The target is RelE, the toxin of a bacterial toxin–antitoxin module. The site spans strands, helices and loops, and the binder is an antibody Fv. All structures and changes in binding described here come from computation, not experiment.

Target: MKYEIIITEPFGRKLKKLRKKYPNIKNDLSELLSDMESSGVSGVPIPGLYNKVFKIRAASSDMKRGKSGGYRVVCYADDKNCDIYLLTLYAKTKNENIPVRDIQAVLKELGLNIPDD

Starting Fv: VH: EVQLQESGPSLVKPSQTLSLTCSVTGDSVTRGYWSWIRKFPGNKLEYMGYIDSEGDTFYHPSLKSRISITRDTSKNQYYLQLNSVTTEDTATYYCARGRLYYWGQGTSVTVSS VL: DIVLTQSPATLSVTPGDSVSLSCRASQSIDFQLHWYQQKSHESPRLLIKYAFLRSSGIPSRFSGSGSGTDFTLSINSVETEDFGMYFCQQVHTELFTFGGGTKLEIK

Here is the predicted structure of the unmutated complex.
Amino acid sequence: MKYEIIITEPFGRKLKKLRKKYPNIKNDLSELLSDMESSGVSGVPIPGLYNKVFKIRAASSDMKRGKSGGYRVVCYADDKNCDIYLLTLYAKTKNENIPVRDIQAVLKELGLNIPDD
Amino acid sequence: EVQLQESGPSLVKPSQTLSLTCSVTGDSVTRGYWSWIRKFPGNKLEYMGYIDSEGDTFYHPSLKSRISITRDTSKNQYYLQLNSVTTEDTATYYCARGRLYYWGQGTSVTVSS
Amino acid sequence: DIVLTQSPATLSVTPGDSVSLSCRASQSIDFQLHWYQQKSHESPRLLIKYAFLRSSGIPSRFSGSGSGTDFTLSINSVETEDFGMYFCQQVHTELFTFGGGTKLEIK
């Protein structure tokens, strides 16, 4: 089943910022995005977001030291409509986790609801 | 692989209803978005609307009073109905999957007396 | 409505030339732009998604760039099968709109 990737405005802002430091970031993300379109999200669910929001790792050709860094893509999956919304993006050079409150703020900005249980 | 095929009349008289069928293989119409687009003489493309996985629709505002998009999940088909057509509705009509990743072959429709 | 203005309307080139096609949006649409190729008597073929992401099976001579309001489709070393119409499409809003097209033709 094919999914559509939706690059959201918050994600786009992060991409523009990171591209200044990591010029190959668009190429580095391309394989990940193509895989998600073909197979859906295979990342780690973020706790407290009801299996709708995932963190996925992408290698960076620009981050030569360690290679354990890379990028983290946070996305929201709408399996019924086969949409994957890219919410935010960050370089894993120092910070390991993005606060759930920051993700919730992005979801609110986009009008994406997390179902209450 | 998703495949879409349009079918329907090639000639419709003014004031009548244009009815087109999109037959889908390789995916289920119960998932994703299913769209109609038309290309006018002169190469102008117009997005007409979609039906989503829950059966909810979105229509181009200029068409909202006369367009209907529906589906039959048992046949894996979805449909375009455009009421009260005029010669200005003469176009090639395409069905498409999602935000236009996959297009059908297109079907030419002429509205003429 | 978001208006997309494509330029030039027609681009005449010789196979082997490298070309750039422009699409300008009436307001910022971030990366929310797709590029299509349509040859005579064929349906549109998706080339580039979200300004920069090449669609599956599209040759590497096609590339996209830009964000915000100004977008470019580049074709490095045009081949004879590349002649035809090129359209941009915005997907920033649910009311998708298309540019008027650029015809790429043999000189």
């Amino acid at each position: 089943m094919k999914y559509e990737i939706i690059i959201t405005e918050p994600f786009g802002r992060k991409l523009k910022k990171l591209r200044k430091k990591y010029p190959n970031i668009k190429n580095d993300l391309s394989e990940l995005l193509s895989d998600m379109e073909s197979s859906g999200v295979s990342g780690v669910p973020i706790p407290g977001l009801y299996n709708k929001v995932f963190k996925i790792r992408a290698a960076s050709s620009d981050m030569k030291r360690g290679k354990s860094g890379g990028y983290r893509v946070v996305c929201y999956a709408d399996d019924k409509n086969c949409d994957i919304y890219l919410l935010t993006l960050y370089a894993k050079t120092k910070n390991e986790n993005i606060p759930v409150r920051d993700i919730q703020a992005v979801l609110k900005e986009l009008g994406l609801n997390i179902p209450d249980d | 692989e998703v495949q879409l095929q349009e079918s329907g009349p090639s000639l419709v008289k003014p004031s009548q209803t244009l009815s087109l069928t999109c037959s889908v293989t390789g995916d289920s119409v119960t998932r994703g978005y299913w769209s109609w687009i038309r290309k006018f003489p002169g190469n102008k493309l117009e997005y007409m609307g979609y039906i989503d996985s829950e059966g909810d629709t979105f229509y181009h505002p200029s068409l909202k009073s006369r367009i209907s998009i529906t589906r039959d999940t048992s046949k894996n088909q979805y449909y375009l109905q455009l009421n009260s057509v005029t010669t200005e509705d003469t176009a090639t009509y395409y069905c498409a999957r999602g935000r236009l990743y996959y297009w059908g072959q297109g079907t030419s429709v002429t509205v003429s007396s | 409505d978001i208006v997309l203005t494509q330029s030039p309307a027609t681009l005449s080139v010789t196979p082997g030339d490298s070309v750039s096609l422009s699409c300008r949006a009436s307001q910022s649409i971030d990366f929310q732009l797709h590029w299509y190729q349509q040859k005579s008597h064929e349906s549109p073929r998706l080339l580039i998604k979200y300004a920069f992401l090449r669609s599956s099976g599209i040759p590497s001579r096609f590339s996209g760039s830009g964000s915000g309001t100004d977008f470019t489709l580049s074709i490095n070393s045009v081949e004879t099968e590349d002649f035809g119409m090129y359209f941009c499409q915005q997907v920033h809003t649910e009311l998708f709109t298309f540019g008027g097209g650029t015809k790429l033709e043999i000189k």

Numbering runs sequentially along each chain. Binder residues are marked heavy or light; unmarked residues are the target's. Each variant is compared with the parent sequence, the best design so far.

## Variant 1

Q: Light D30, in CDR-L1, grazes target E9. What does light D30V do?

A: Predicted binding is essentially unchanged, so the parent sequence stays. Valine rests against E9, but a hydrophobic group probably gains little beside a carboxylate.

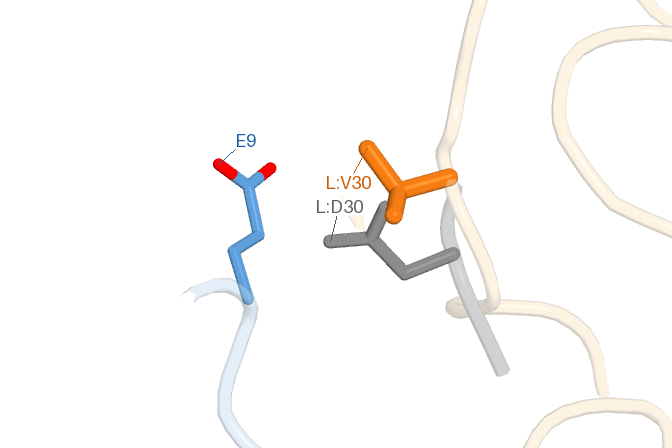
Light D30V near E9, with the old side chain gray, the new one orange and target residues blue. Each close-up shows one of several predicted models, with close polar atoms joined by dashes; the text goes by what most predictions agree on, which may be fewer bonds.

## Variant 2

Q: Heavy Y33, in CDR-H1, lies against target N81. How does heavy Y33F compare?

A: Predicted affinity is similar, and the replacement is dropped. Phenylalanine makes no lasting target contact, suggesting that the tyrosine contributes little.

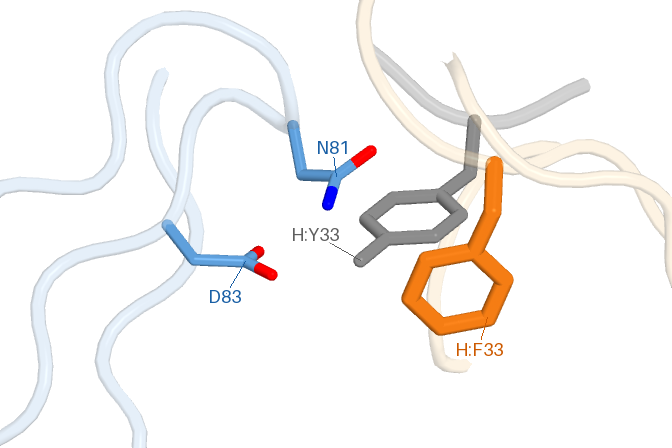
Heavy Y33F with target N81 and D83.

## Variant 3

Q: Heavy G98, in CDR-H3, brushes target E4. What follows from heavy G98S?

A: Predicted binding holds level, and glycine stays. Serine also just brushes E4; a small side chain apparently fits without adding anything.

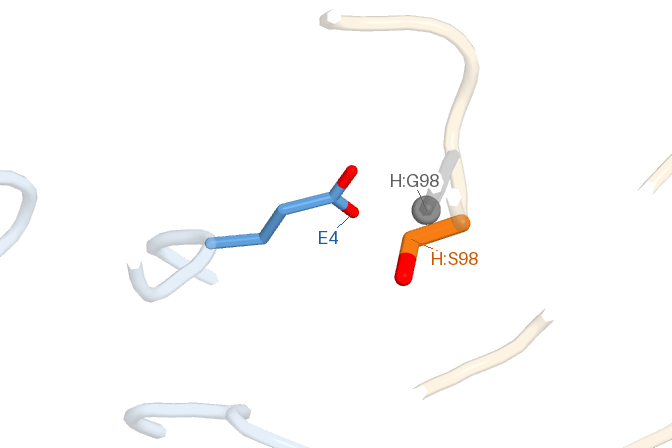
Heavy G98S with target E4.

## Variant 4

Q: Heavy Y33 contacts target N81, and heavy S53, in CDR-H2, hydrogen-bonds to it. What does heavy Y33R/S53A do?

A: Predicted binding is improved, and this becomes the parent sequence. Arginine only skims N81, while alanine sits against K80 and bonds to N81 through its own backbone. A closer fit to this loop may help, though neither replacement can be credited alone.

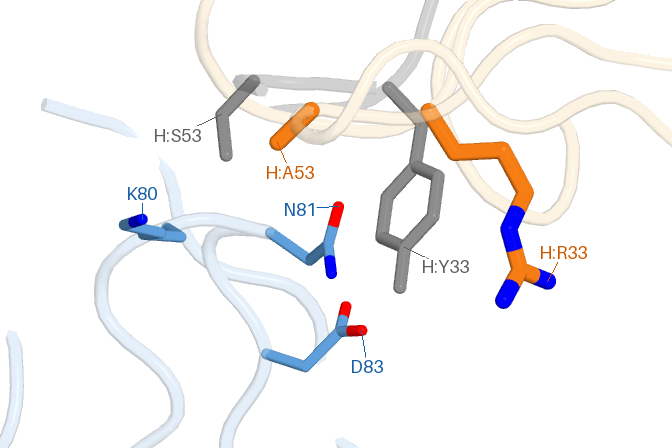
Heavy Y33R/S53A with target K80, N81 and D83.

## Variant 5

Q: Heavy R99, in CDR-H3, forms salt bridges with target E4 and D83, bonds to E4 through its backbone and touches I6. Light H92, in CDR-L3, grazes E9. How does heavy R99Y/light H92Y fare?

A: It is expected to be a weaker binder and is set aside. Heavy Y99 keeps the backbone bond and I6 contact, and light Y92 hydrogen-bonds to E9. Losing both salt bridges is the likeliest cost.

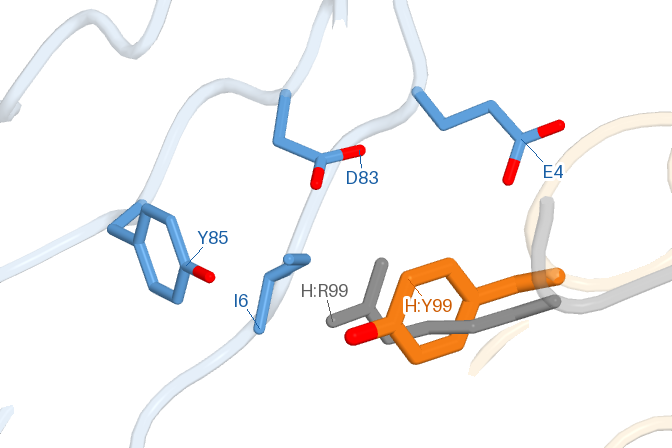
Heavy R99Y with target E4, I6, D83 and Y85.

## Variant 6

Q: Heavy L100, in CDR-H3, has marginal contact with target E4. What about heavy L100Y?

A: Predicted affinity is lower, so leucine stays. Tyrosine meets E4 and hydrogen-bonds to the I5 backbone, while light F52 loses I7. The larger ring may shift the fit, but the contacts give no clear explanation.

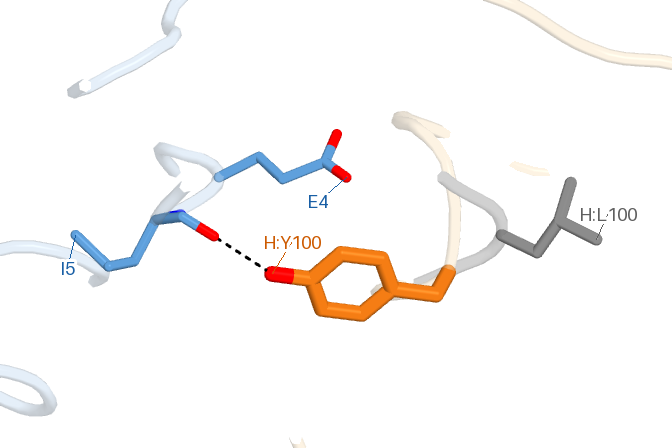
Heavy L100Y with target E4 and I5.

## Variant 7

Q: Heavy R99 bridges target E4 and D83, and heavy Y101, also in CDR-H3, leans on E4. What does heavy R99Y/Y101F do?

A: The variant is predicted to bind more weakly and is dropped. Both new residues make backbone hydrogen bonds with E4, but the salt bridges disappear. Lost charge pairing, the missing hydroxyl at heavy 101, or both could be responsible.

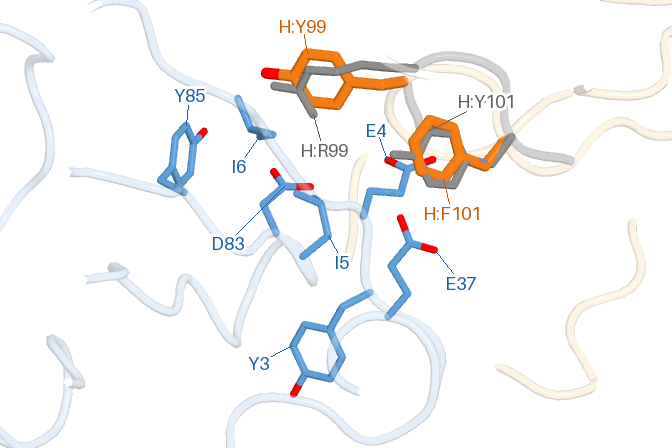
Heavy R99Y/Y101F with target residues including E4, I6, E37 and D83.

## Variant 8

Q: Light F31, in CDR-L1, covers target G12, L15 and K16; light L53, in CDR-L2, meets S30 and L33. How does light F31Q/L53Y compare?

A: Predicted binding is about the same, and the parent sequence stays. Glutamine makes only glancing contacts, while tyrosine adds I7 and K26, hydrogen-bonding to the latter's backbone. A loss and a gain may cancel.

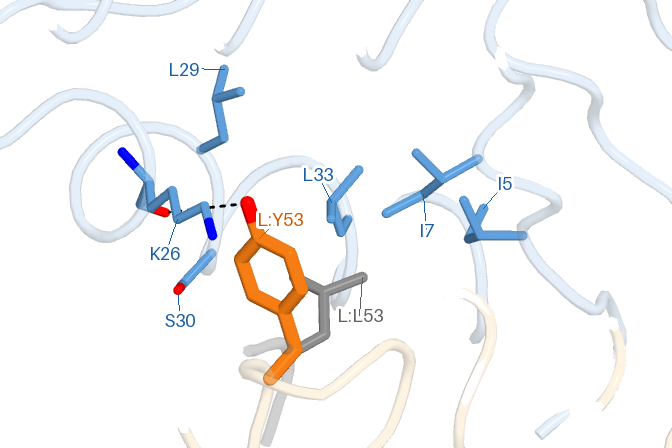
Light L53Y with target residues including I7, K26, S30 and L33.

## Variant 9

Q: Heavy G32, in CDR-H1, shares a backbone-to-backbone hydrogen bond with target K80. What follows from heavy G32A?

A: Predicted affinity is higher, and alanine joins the parent sequence. The bond survives and the residue now touches C82. The methyl probably fills a small gap and may also steady the binder's loop.

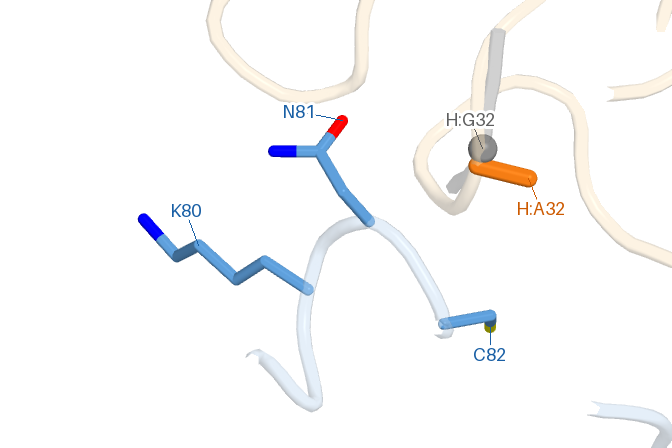
Heavy G32A with target K80, N81 and C82.

## Variant 10

Q: Heavy A32 bonds to target K80 and touches C82; heavy Y101 contacts E4. How does heavy A32I/Y101L fare?

A: Predicted binding is sharply reduced, and both replacements are discarded. Isoleucine meets N81 but loses the K80 bond and C82, while leucine has no stable contact. The branched isoleucine may be too bulky, though either replacement could contribute.

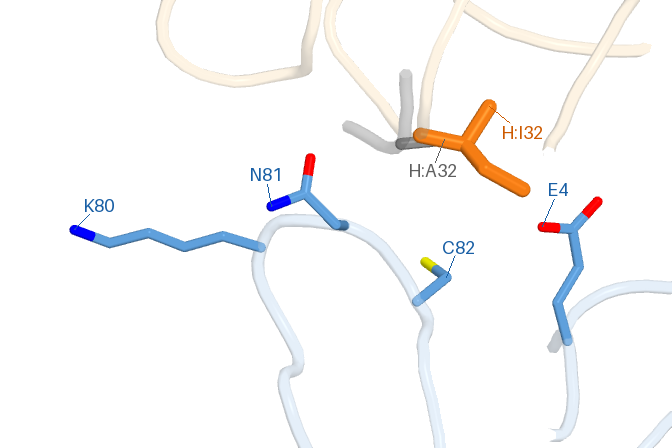
Heavy A32I with target E4, K80, N81 and C82.

## Variant 11

Q: Light F52, in CDR-L2, lies against target I7, L15 and K26, and light H92 skims E9. What does light F52W/H92F do?

A: Predicted affinity hardly moves, so neither is kept. Tryptophan retains L15 and K26 but loses I7, and phenylalanine settles against E9. Larger rings seem tolerated without net benefit.

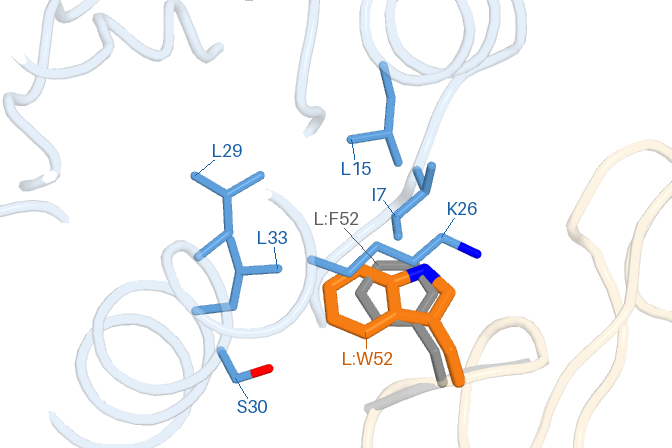
Light F52W with target residues including I7, L15 and K26.

## Variant 12

Q: Heavy Y101 rests on target E4. What about heavy Y101F alone?

A: This is expected to be a weaker binder, so tyrosine stays. Phenylalanine still touches E4. The hydroxyl may suit the acidic surroundings: it can donate a hydrogen bond, and the tyrosine bonds to E37 in the starting design, although not in this parent sequence. Variant 7's loss therefore cannot be assigned to heavy R99Y alone.

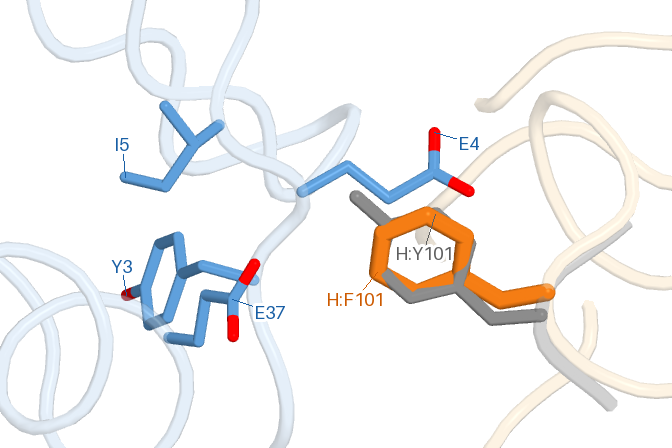
Heavy Y101F with target Y3, E4, I5 and E37.

## Variant 13

Q: Heavy G98 just reaches target E4. How does heavy G98I compare?

A: Predicted binding is reduced, and glycine remains. Isoleucine gains no contact itself, though heavy R33 acquires a salt bridge with D83. Since serine is tolerated, the extra bulk may strain CDR-H3.

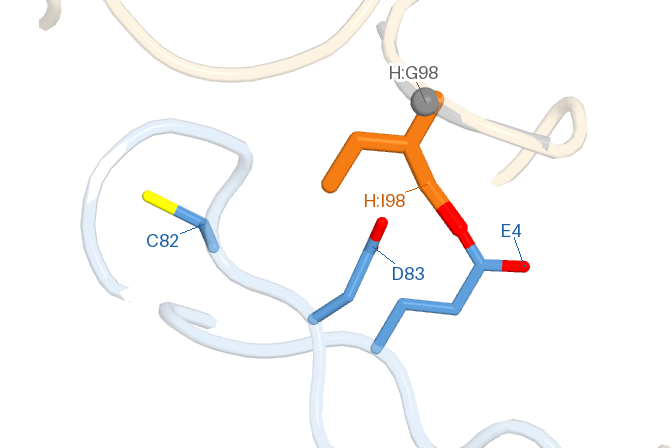
Heavy G98I with target E4, C82 and D83.

## Variant 14

Q: Light D30 now contacts target E9 and forms a salt bridge with K16. What does light D30S do?

A: The variant is predicted to bind more tightly and becomes the parent sequence. Serine keeps the E9 contact but loses the bridge. Relieving repulsion from E9 may help, yet valine also removes the charge and brings no gain in an earlier parent sequence, so small size or polarity may matter too.

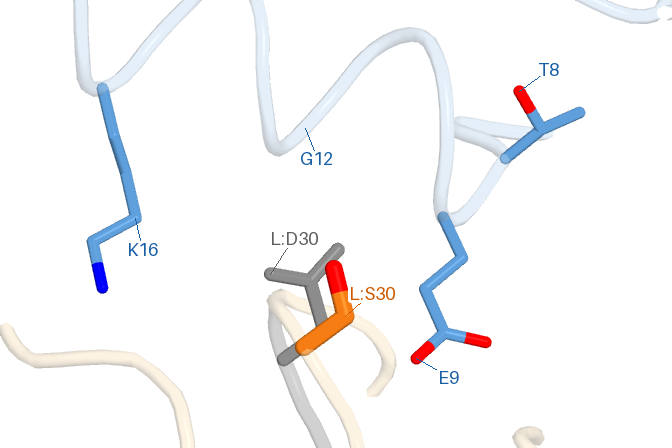
Light D30S with target T8, E9, G12 and K16.

## Variant 15

Q: Heavy A32 bonds to target K80 and sits against C82. What follows from heavy A32G?

A: Predicted affinity is lower, so alanine is retained. The backbone bond persists but the C82 contact goes, and new contacts elsewhere do not compensate. This mirrors variant 9 and supports a role for the methyl.

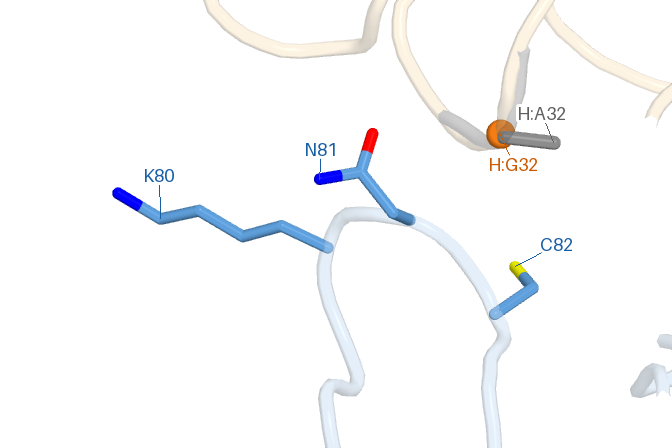
Heavy A32G with target K80, N81 and C82.

## Variant 16

Q: Heavy A53 nestles against target K80 and N81, with a backbone bond to N81. How does heavy A53L fare?

A: It is expected to be a much weaker binder and is dropped. Leucine touches both residues, but the backbone bond is lost, as is heavy E54's hydrogen bond to N81. Its bulk probably forces the loops apart.

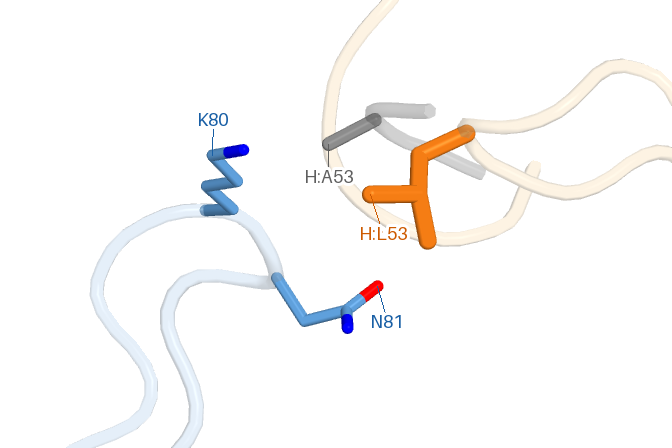
Heavy A53L with target K80 and N81.

## Variant 17

Q: Light K49, a framework residue, forms a salt bridge with target E37; light Y50, in CDR-L2, covers I6 and I7. What does light K49H/Y50G do?

A: Predicted binding is effectively unchanged, and the parent sequence stands. Histidine touches and hydrogen-bonds to E37, plausibly substituting for the bridge, while glycine only grazes I7. The contacts do not explain why losing the ring costs so little.

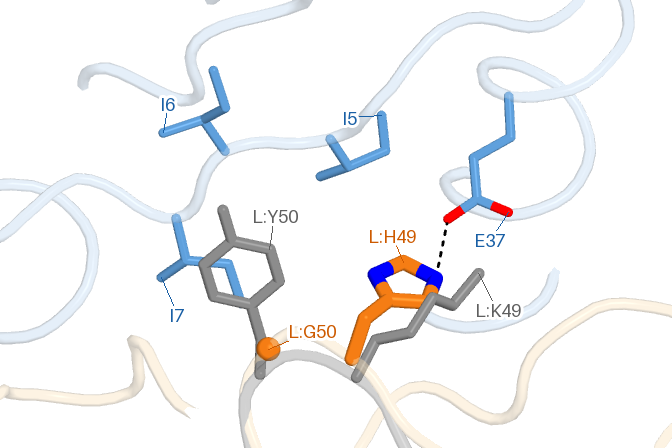
Light K49H/Y50G with target I5, I6, I7 and E37.

## Variant 18

Q: Heavy G98 makes slight contact with target E4. What about heavy G98N?

A: The variant is predicted to bind more weakly, so glycine stays. Asparagine touches E4 and hydrogen-bonds to D83 and the N81 backbone, but heavy A53 and heavy E54 each lose an N81 interaction. As with isoleucine, a larger side chain may disturb the surrounding fit.

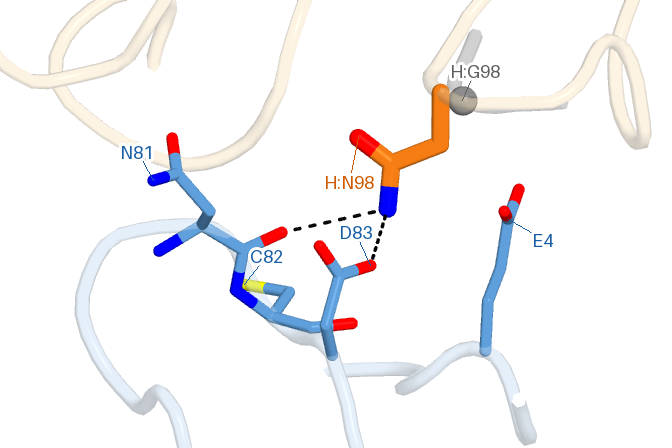
Heavy G98N with target E4, N81, C82 and D83.

## The resulting design

Variant 14 is the best overall. It carries heavy G32A/Y33R/S53A and light D30S, has a confidently modelled interface, and is predicted to bind far more tightly than the starting Fv.

Final Fv: VH: EVQLQESGPSLVKPSQTLSLTCSVTGDSVTRARWSWIRKFPGNKLEYMGYIDAEGDTFYHPSLKSRISITRDTSKNQYYLQLNSVTTEDTATYYCARGRLYYWGQGTSVTVSS VL: DIVLTQSPATLSVTPGDSVSLSCRASQSISFQLHWYQQKSHESPRLLIKYAFLRSSGIPSRFSGSGSGTDFTLSINSVETEDFGMYFCQQVHTELFTFGGGTKLEIK

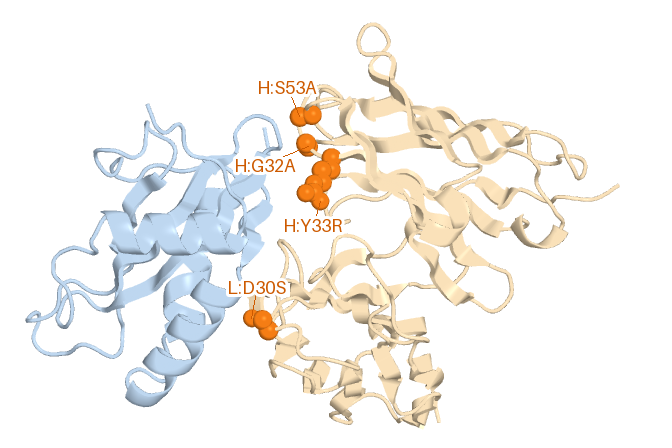
The final complex, with the target pale blue, the binder pale orange and side chains differing from the start as orange spheres.

## What the target wants

At the target's K80–C82 loop, the predictions favor alanine at heavy 32 and 53, apparently small enough to preserve backbone hydrogen bonds while adding contact. Near acidic E4 and D83, they favor tyrosine at heavy 101 and probably arginine at heavy 99, with glycine or serine at heavy 98 and leucine over tyrosine at heavy 100.

Beside E9, serine is favored at light 30. Light F31, Y50, F52 and L53 supply hydrophobic cover around I6, I7, L15 and L33, and light K49 pairs with E37, but this region tolerates several paired replacements.

The predictions argue against bulk at heavy 53, 98 and probably 32, and against removing the hydroxyl at heavy 101. Extra hydrogen bonds alone do not guarantee higher predicted affinity.